The binder covers a surface of a type II toxin-antitoxin system RelE/ParE family toxin made up of the N-terminal strand, neighboring helices and a patch of sheet bearing aromatic and charged side chains. A 93-residue minibinder lays its first strand alongside the target's and rests its first helix on that patch.

Target: MFHLLIEQEQVDKINSFDEKSRRITKEKLLSLRENPYPGKRGDKEKLCLKDGYVLYRLHIGRTWTAFYRIYDEDKAVKILDVMPIEQAHKKYGHFRSFSE

Starting binder: NPFGYPDGQDPDQERKEARASVRAVEKAMEKSPEISRLMEEIEEKFAVFWVKSKGKVILQLINKKTDKLYKIPLSVIESNSEKVIELLKKALQ

Predicted structure:
Amino acid sequence: MFHLLIEQEQVDKINSFDEKSRRITKEKLLSLRENPYPGKRGDKEKLCLKDGYVLYRLHIGRTWTAFYRIYDEDKAVKILDVMPIEQAHKKYGHFRSFSE
Amino acid sequence: NPFGYPDGQDPDQERKEARASVRAVEKAMEKSPEISRLMEEIEEKFAVFWVKSKGKVILQLINKKTDKLYKIPLSVIESNSEKVIELLKKALQ
């Protein structure tokens, strides 16, 4: 299993969600511990940035998106940012077009 | 720092910090078969997160059914196995 790493700021953000969103977000993030790589479900996506950096995106229901990195040698996944889909487009929109 | 391209942190530093956190956890598990056994029960019943706050790493355990939150600082995990055992048992009750 992978260890989940997250900054307190993102924990506080998730805790501010309504109860259903909070529960669904925790469940989806926990699923990354078993398999953080994109696969058959289509809810995970590898995003290749211009500088050779790799970022992953996880769809959480219809409302939320989580961005994360995988440290495979260390068996760790770091949750970088959790936000509404609309906000994700504004902040990361240019590499969305590369990966979709 | 909100992370990500192009405003992300230095990836090498983030990898180094992630590795350090994982090594500390694994070392604590190796010290104590009782902690390792208790963590198997914890993994079944709790959402398990390693939370970084103000440069410190904290194990956060969230009961999947009740949402009750328990926090164990990594520094305690590294230095006081008896306290960790006590805290894990309390969380499982």
């Amino acid at each position: 299993m992978f260890h989940l790493l997250i900054e307190q700021e993102q924990v506080d953000k998730i805790n501010s969600f309504d109860e259903k969103s909070r529960r669904i977000t925790k469940e989806k993030l926990l699923s990354l511990r078993e398999n953080p790589y994109p696969g058959k479900r289509g809810d995970k996506e590898k995003l290749c940035l211009k500088d050779g950096y790799v970022l992953y995106r996880l769809h959480i229901g219809r409302t939320w998106t989580a961005f994360y990195r995988i440290y495979d040698e260390d068996k760790a996944v770091k949750i970088l940012d959790v936000m509404p889909i609309e906000q994700a487009h504004k902040k990361y929109g240019h590499f969305r077009s590369f990966s979709e | 720092n909100p992370f990500g391209y192009p405003d992300g942190q230095d990836p090498d530093q983030e990898r180094k910090e992630a590795r350090a956190s994982v090594r500390a956890v694994e070392k604590a598990m190796e010290k104590s078969p009782e902690i390792s056994r208790l963590m198997e029960e914890i993994e079944e019943k709790f959402a398990v997160f390693w939370v970084k706050s103000k440069g410190k790493v904290i194990l956060q355990l969230i009961n999947k059914k009740t949402d009750k939150l328990y926090k164990i600082p990594l520094s305690v995990i590294e230095s006081n196995s008896e306290k960790v055992i006590e805290l894990l048992k309390k969380a499982l009750q």

All structures and binding outcomes here come from computation, not measurement. Each mutant alters the binder and is compared with the baseline, the best design so far.

## Mutant 1

What does R19K/V51Y, in helix 1 and strand 1, do?

Result: Predicted binding is much weaker. Binder R19 had formed salt bridges with target E73 and D74, while V51 sat against target I6, Q8 and V11. The mutant has no reliable pose. Tyrosine may be too bulky, but the changes cannot be judged separately.

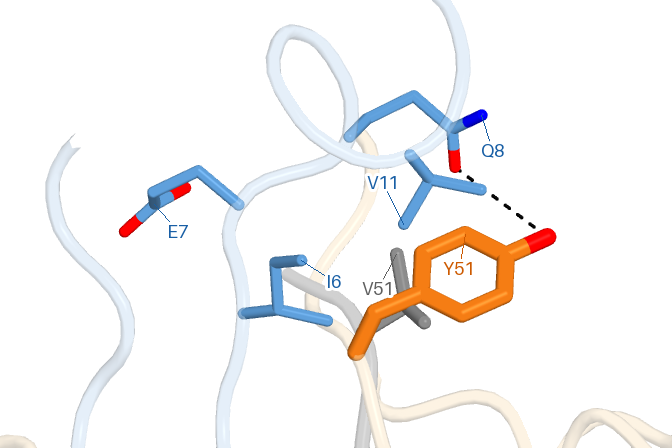
V51Y beside target I6, E7, Q8 and V11, with the old side chain gray, the new one orange and target residues blue. The close-ups each come from a single predicted structure, whose polar contacts are dashed; the text goes by what most predictions agree on, which may be fewer bonds.

## Mutant 2

Does E17D, in helix 1, matter?

Result: Predicted binding is essentially unchanged. Neither acid keeps a lasting contact with the target, which probably explains why shortening the side chain makes no difference.

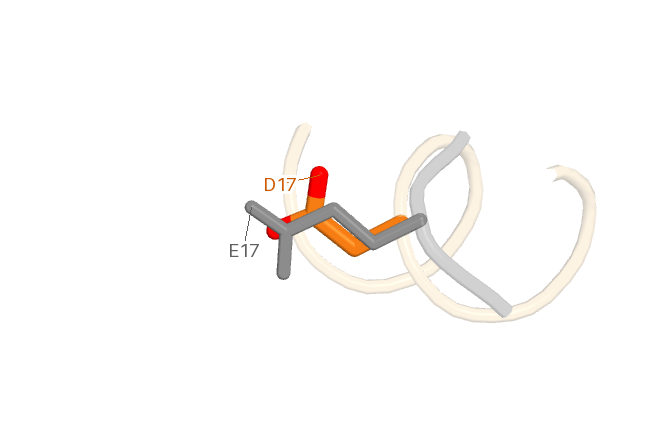
E17D, with no target residue near enough to draw.

## Mutant 3

How does V51I, in strand 1, fare?

Result: It is predicted to destabilize the complex greatly. Isoleucine still meets target Q8 and V11 but loses I6. Binder W50 also leaves target L5, and binder Q60 loses its hydrogen bond to target Q8. The site seems too snug for even an extra methyl group.

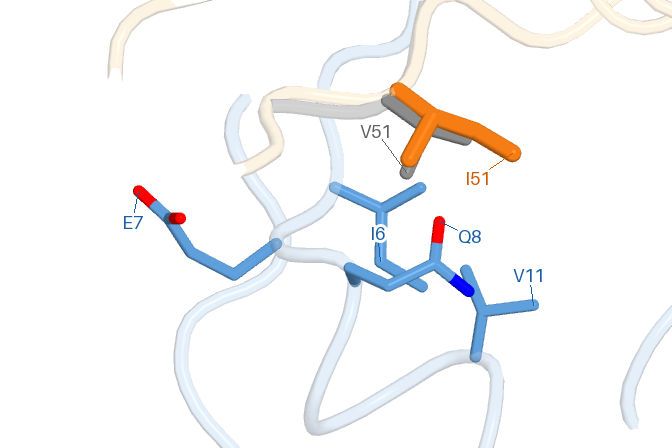
V51I with target I6, E7, Q8 and V11.

## Mutant 4

What follows from R19H/Q60E, in helix 1 and strand 2?

Result: The pair is computed to be neutral. Histidine trades the salt bridges for a hydrogen bond to target D74, still leaning on that residue, and binder V22 now reaches D74 too. E60 only grazes target Q8 and V11, without glutamine's hydrogen bond. The original polar links appear replaceable.

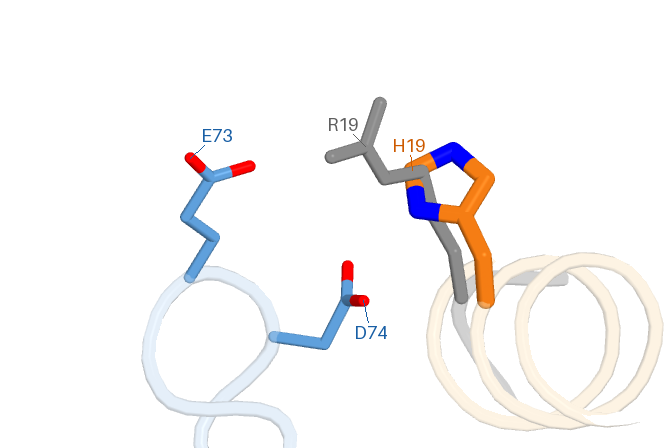
R19H with target E73 and D74.

## Mutant 5

What is the effect of V22T, in helix 1?

Result: Predicted binding is stronger, and this mutant becomes the baseline. Threonine, shaped much like valine, stays against target H3 and adds a hydrogen bond to the backbone of target D74. Binder Y5, E14 and V25 gain packing on target Y53, Y71 and H3, respectively, although the R19 salt bridge to target E73 and some strand packing on target I6 disappear. The gain may reflect better seating of the whole helix.

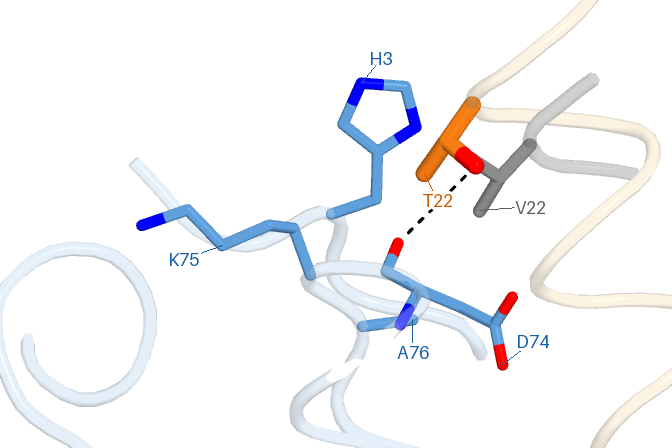
V22T with target H3, D74, K75 and A76.

## Mutant 6

What happens with R15I, in helix 1?

Result: The change is computed to be highly unfavorable. Isoleucine lies against target Y71 just as arginine did, so the local contacts do not explain the loss. Farther away, binder Y5 loses its hydrogen bond to target R69 and its packing on target L80.

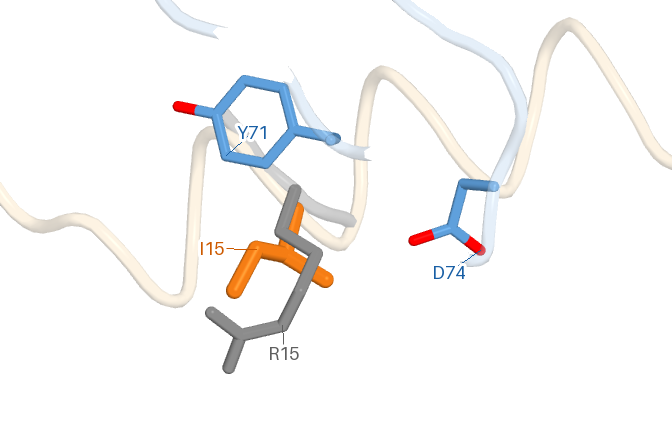
R15I with target Y71 and D74.

## Mutant 7

And R15Y, at the same position?

Result: Predicted binding is far weaker. Tyrosine keeps the contact with target Y71, presses on D74 and hydrogen-bonds to E73 and D74, while binder E14 loses its packing on target Y71. Added hydrogen bonds need not make a better interface.

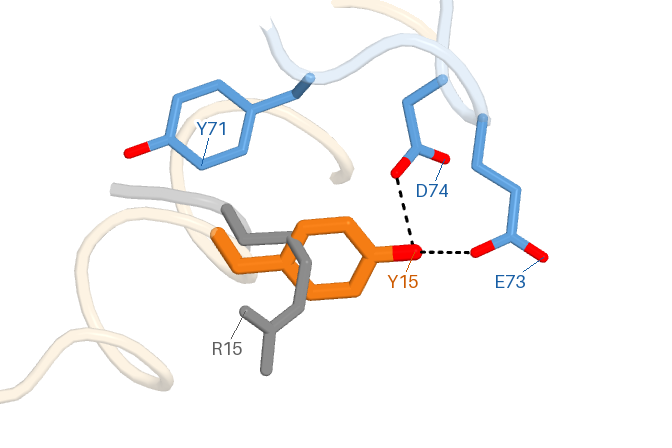
R15Y with target Y71, E73 and D74.

## Mutant 8

What about R15F?

Result: It is predicted to destabilize the complex severely. Phenylalanine rests on target D74 instead of Y71, and binder Y5, P6 and V25 lose contacts. Each replacement at position 15 removes a positive charge near the target's acidic E73 and D74, a plausible common cause, although the baseline arginine forms no steady salt bridge.

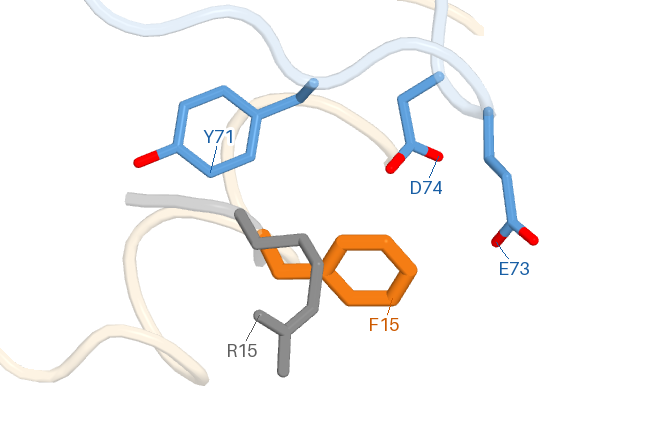
R15F with target Y71, E73 and D74.

## Mutant 9

How does V51P, in strand 1, affect the complex?

Result: Predicted binding is much weaker. Valine had nestled against target Q8 and V11, whereas proline yields no dependable pose. Proline lacks an amide hydrogen and restricts the backbone, so it probably distorts the strand that pairs with the target.

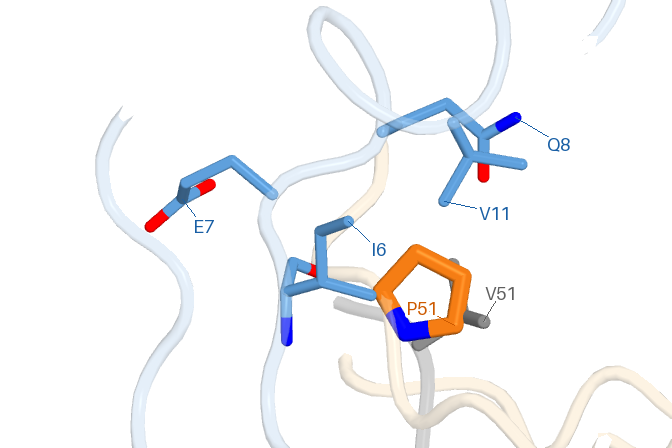
V51P with target I6, E7, Q8 and V11.

## Mutant 10

What does P6T/S53L, in the N-terminal loop and strand 1, do?

Result: The pair is computed to be unfavorable. Threonine gives up proline's contact with target L80, while leucine lies against target Q8 as serine did. Binder Y5 releases target R69 and L80, and new contacts from binder P2 and F3 apparently fail to compensate. Either change could be responsible.

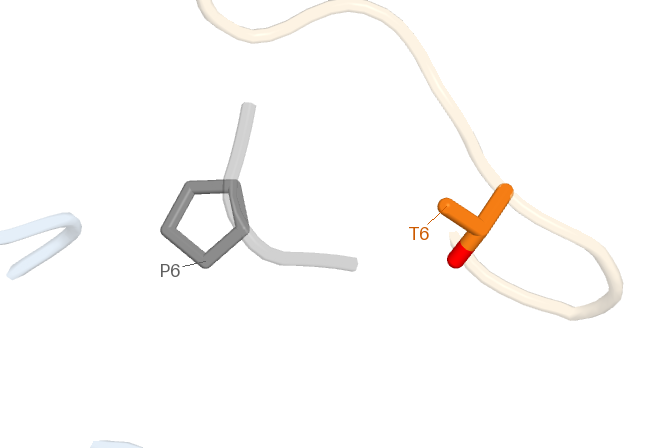
P6T, with the old binder laid onto the new pose and no target residue near enough to draw.

## Mutant 11

How does E14F/V25R, both in helix 1, fare?

Result: Predicted binding is far weaker. Binder E14 had a salt bridge to target R69 and a hydrogen bond to target Y71, and phenylalanine offers only packing on Y71 and K78. Arginine at position 25 loses valine's contact with target H3. Either loss could matter, as could the accompanying loss of binder Y5's hold on target R69 and L80.

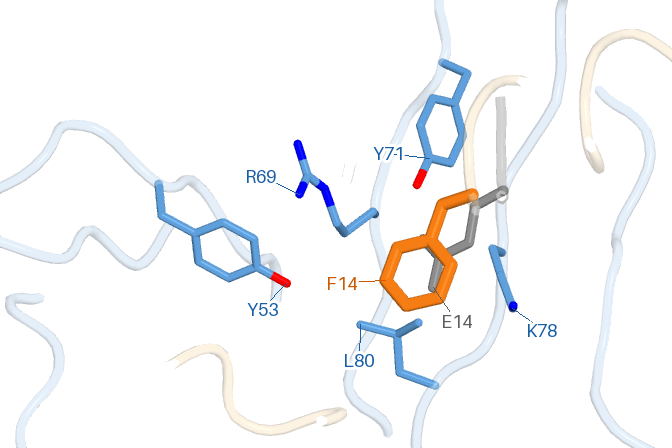
E14F with target Y53, R69, Y71, K78 and L80.

## Mutant 12

What comes of T22L, in helix 1?

Result: Predicted binding stays about the same. Leucine exchanges the contact with target H3 and the backbone hydrogen bond for packing on target L5, Y71, D74 and A76. The binder shifts, restoring the R19 salt bridge to target E73 but losing loop contacts with target L80. Broader packing seems to offset what threonine supplied.

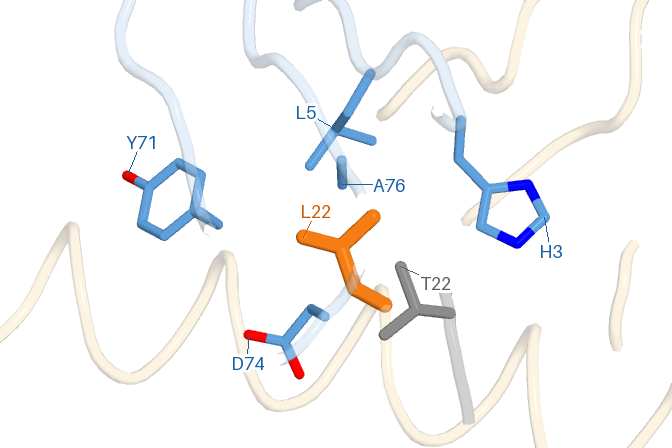
T22L with target H3, L5, Y71, D74 and A76, the old binder laid onto the new pose.

## Mutant 13

What is the effect of W50L/S53D, both in strand 1?

Result: The pair is predicted to stabilize the complex greatly and joins V22T in the baseline. Leucine keeps the backbone hydrogen bonds to target L4 and I6 and the packing on H3 and L5, but drops tryptophan's hydrogen bond to H3 and packing on L4. Aspartate rests on target Q8, like serine.

Binder E26 now hydrogen-bonds to target H3, R19 regains target E73 and F49 regains target I6, while T22 loses its hydrogen bond. A smaller residue 50 may let strand and helix settle together, but neither change is tested alone.

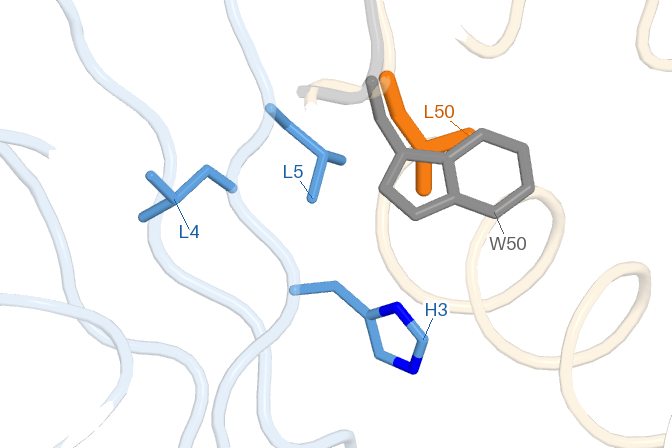
W50L with target H3, L4 and L5.

## Mutant 14

What follows from F3G/S21L, in the N-terminal loop and helix 1?

Result: Predicted binding is weaker. Position 3 only brushes the target before and after, while leucine makes firmer contact with target L5 than serine did. However, binder E26 loses its hydrogen bond to target H3, and binder Y5 its packing on target R69. A looser loop or a crowded helix could be the cause.

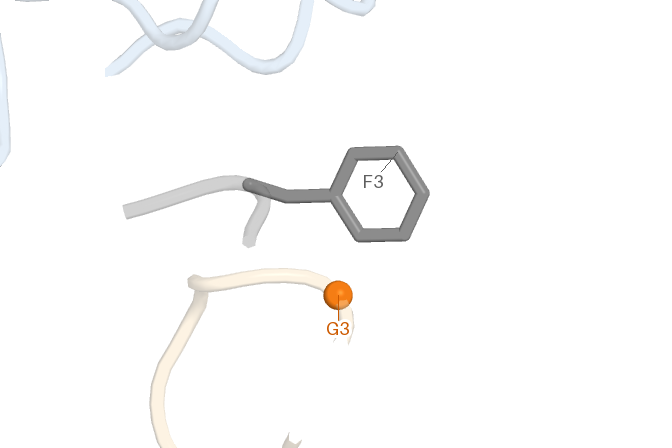
F3G, with the old binder laid onto the new pose and no target residue near enough to draw.

## Mutant 15

Does K64V, in a loop after strand 2, matter?

Result: The change is computed to be neutral. Lysine only skimmed target L30 and valine makes no lasting contact, so this position appears peripheral.

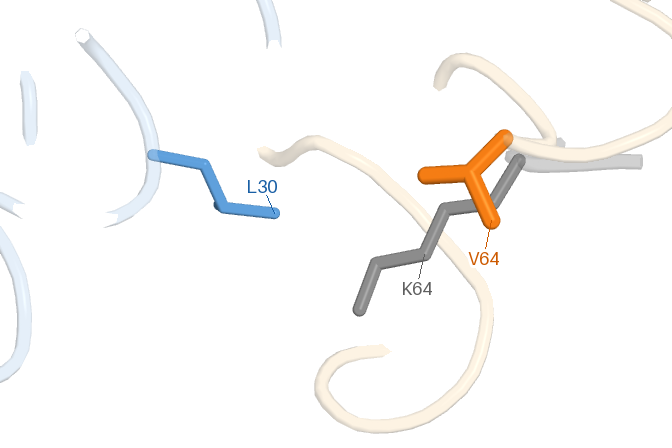
K64V with target L30.

## Mutant 16

What does F49L/K52Y, both in strand 1, do?

Result: Predicted binding hardly moves. Leucine retains target L4 but loses phenylalanine's reach to I6 and L29. Tyrosine preserves the backbone hydrogen bonds to target I6 and Q8 and the packing on E7, and adds L5. The strands stay paired, and the side-chain gains and losses may cancel.

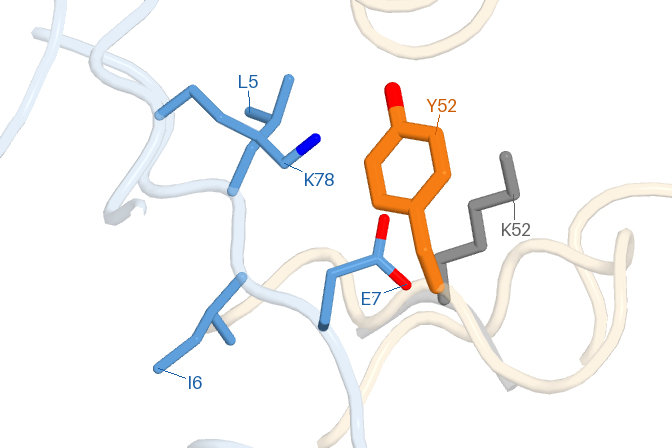
K52Y with target L5, I6, E7 and K78.

## Mutant 17

How does L50Y, in strand 1, fare?

Result: It is predicted to destabilize the complex. Tyrosine matches leucine's contacts with target H3 and L5 and its backbone pairing, but binder V25 and E26 lose target H3, and R19 loses target E73. This suggests that a large ring here keeps helix 1 from seating well.

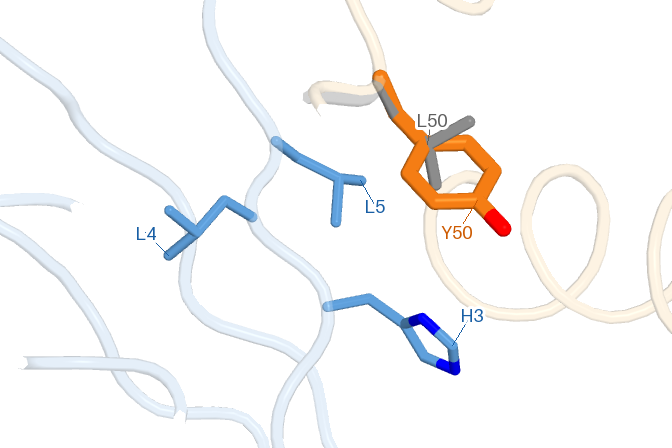
L50Y with target H3, L4 and L5.

## Mutant 18

What happens with P6Q, in the N-terminal loop?

Result: Predicted binding is about the same. Proline has no steady target contact in this baseline, and glutamine merely grazes target K91 and Y92, so little seems to be gained or lost.

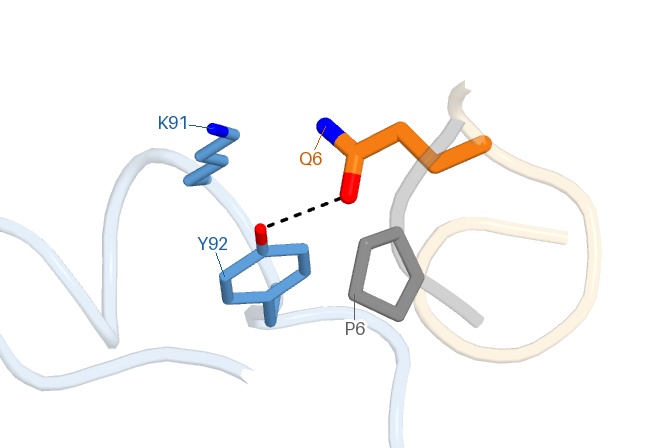
P6Q with target K91 and Y92, the old binder laid onto the new pose.

## What this target wants

The best design is mutant 13, carrying V22T/W50L/S53D, with much stronger predicted binding than the start.

Final binder: NPFGYPDGQDPDQERKEARASTRAVEKAMEKSPEISRLMEEIEEKFAVFLVKDKGKVILQLINKKTDKLYKIPLSVIESNSEKVIELLKKALQ

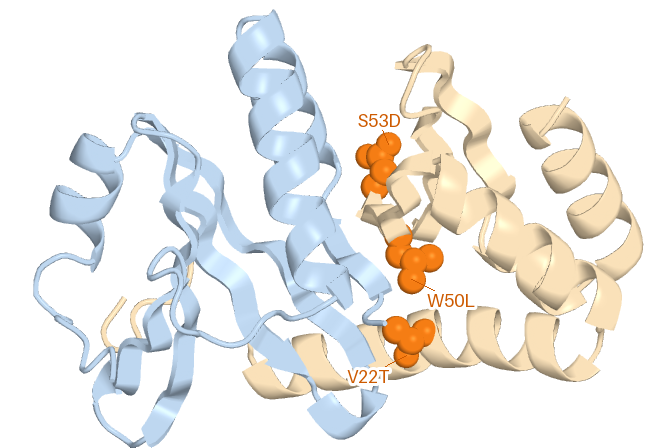
The final complex, with the target pale blue, the binder pale orange and side chains that differ from the start as orange spheres.

The predictions favor a binder strand whose residues 50 and 52 pair through the backbone with target L4, I6 and Q8. They favor valine at 51, against target I6, Q8 and V11, and leucine at 50, against target H3 and L5. Aspartate at 53 belongs to the best design, though its own contribution is unresolved.

On helix 1, they favor arginine at 15, over target Y71, and threonine or leucine at 22, near target H3 and D74. Glutamate at 14, facing target R69 and Y71, and valine at 25, on target H3, are worth keeping, though they were only changed together. Binder positions 17 and 64 appear tolerant.

The predictions argue against a larger residue or proline at 51, a bulky aromatic at 50, and hydrophobic or aromatic replacements for the arginine at 15.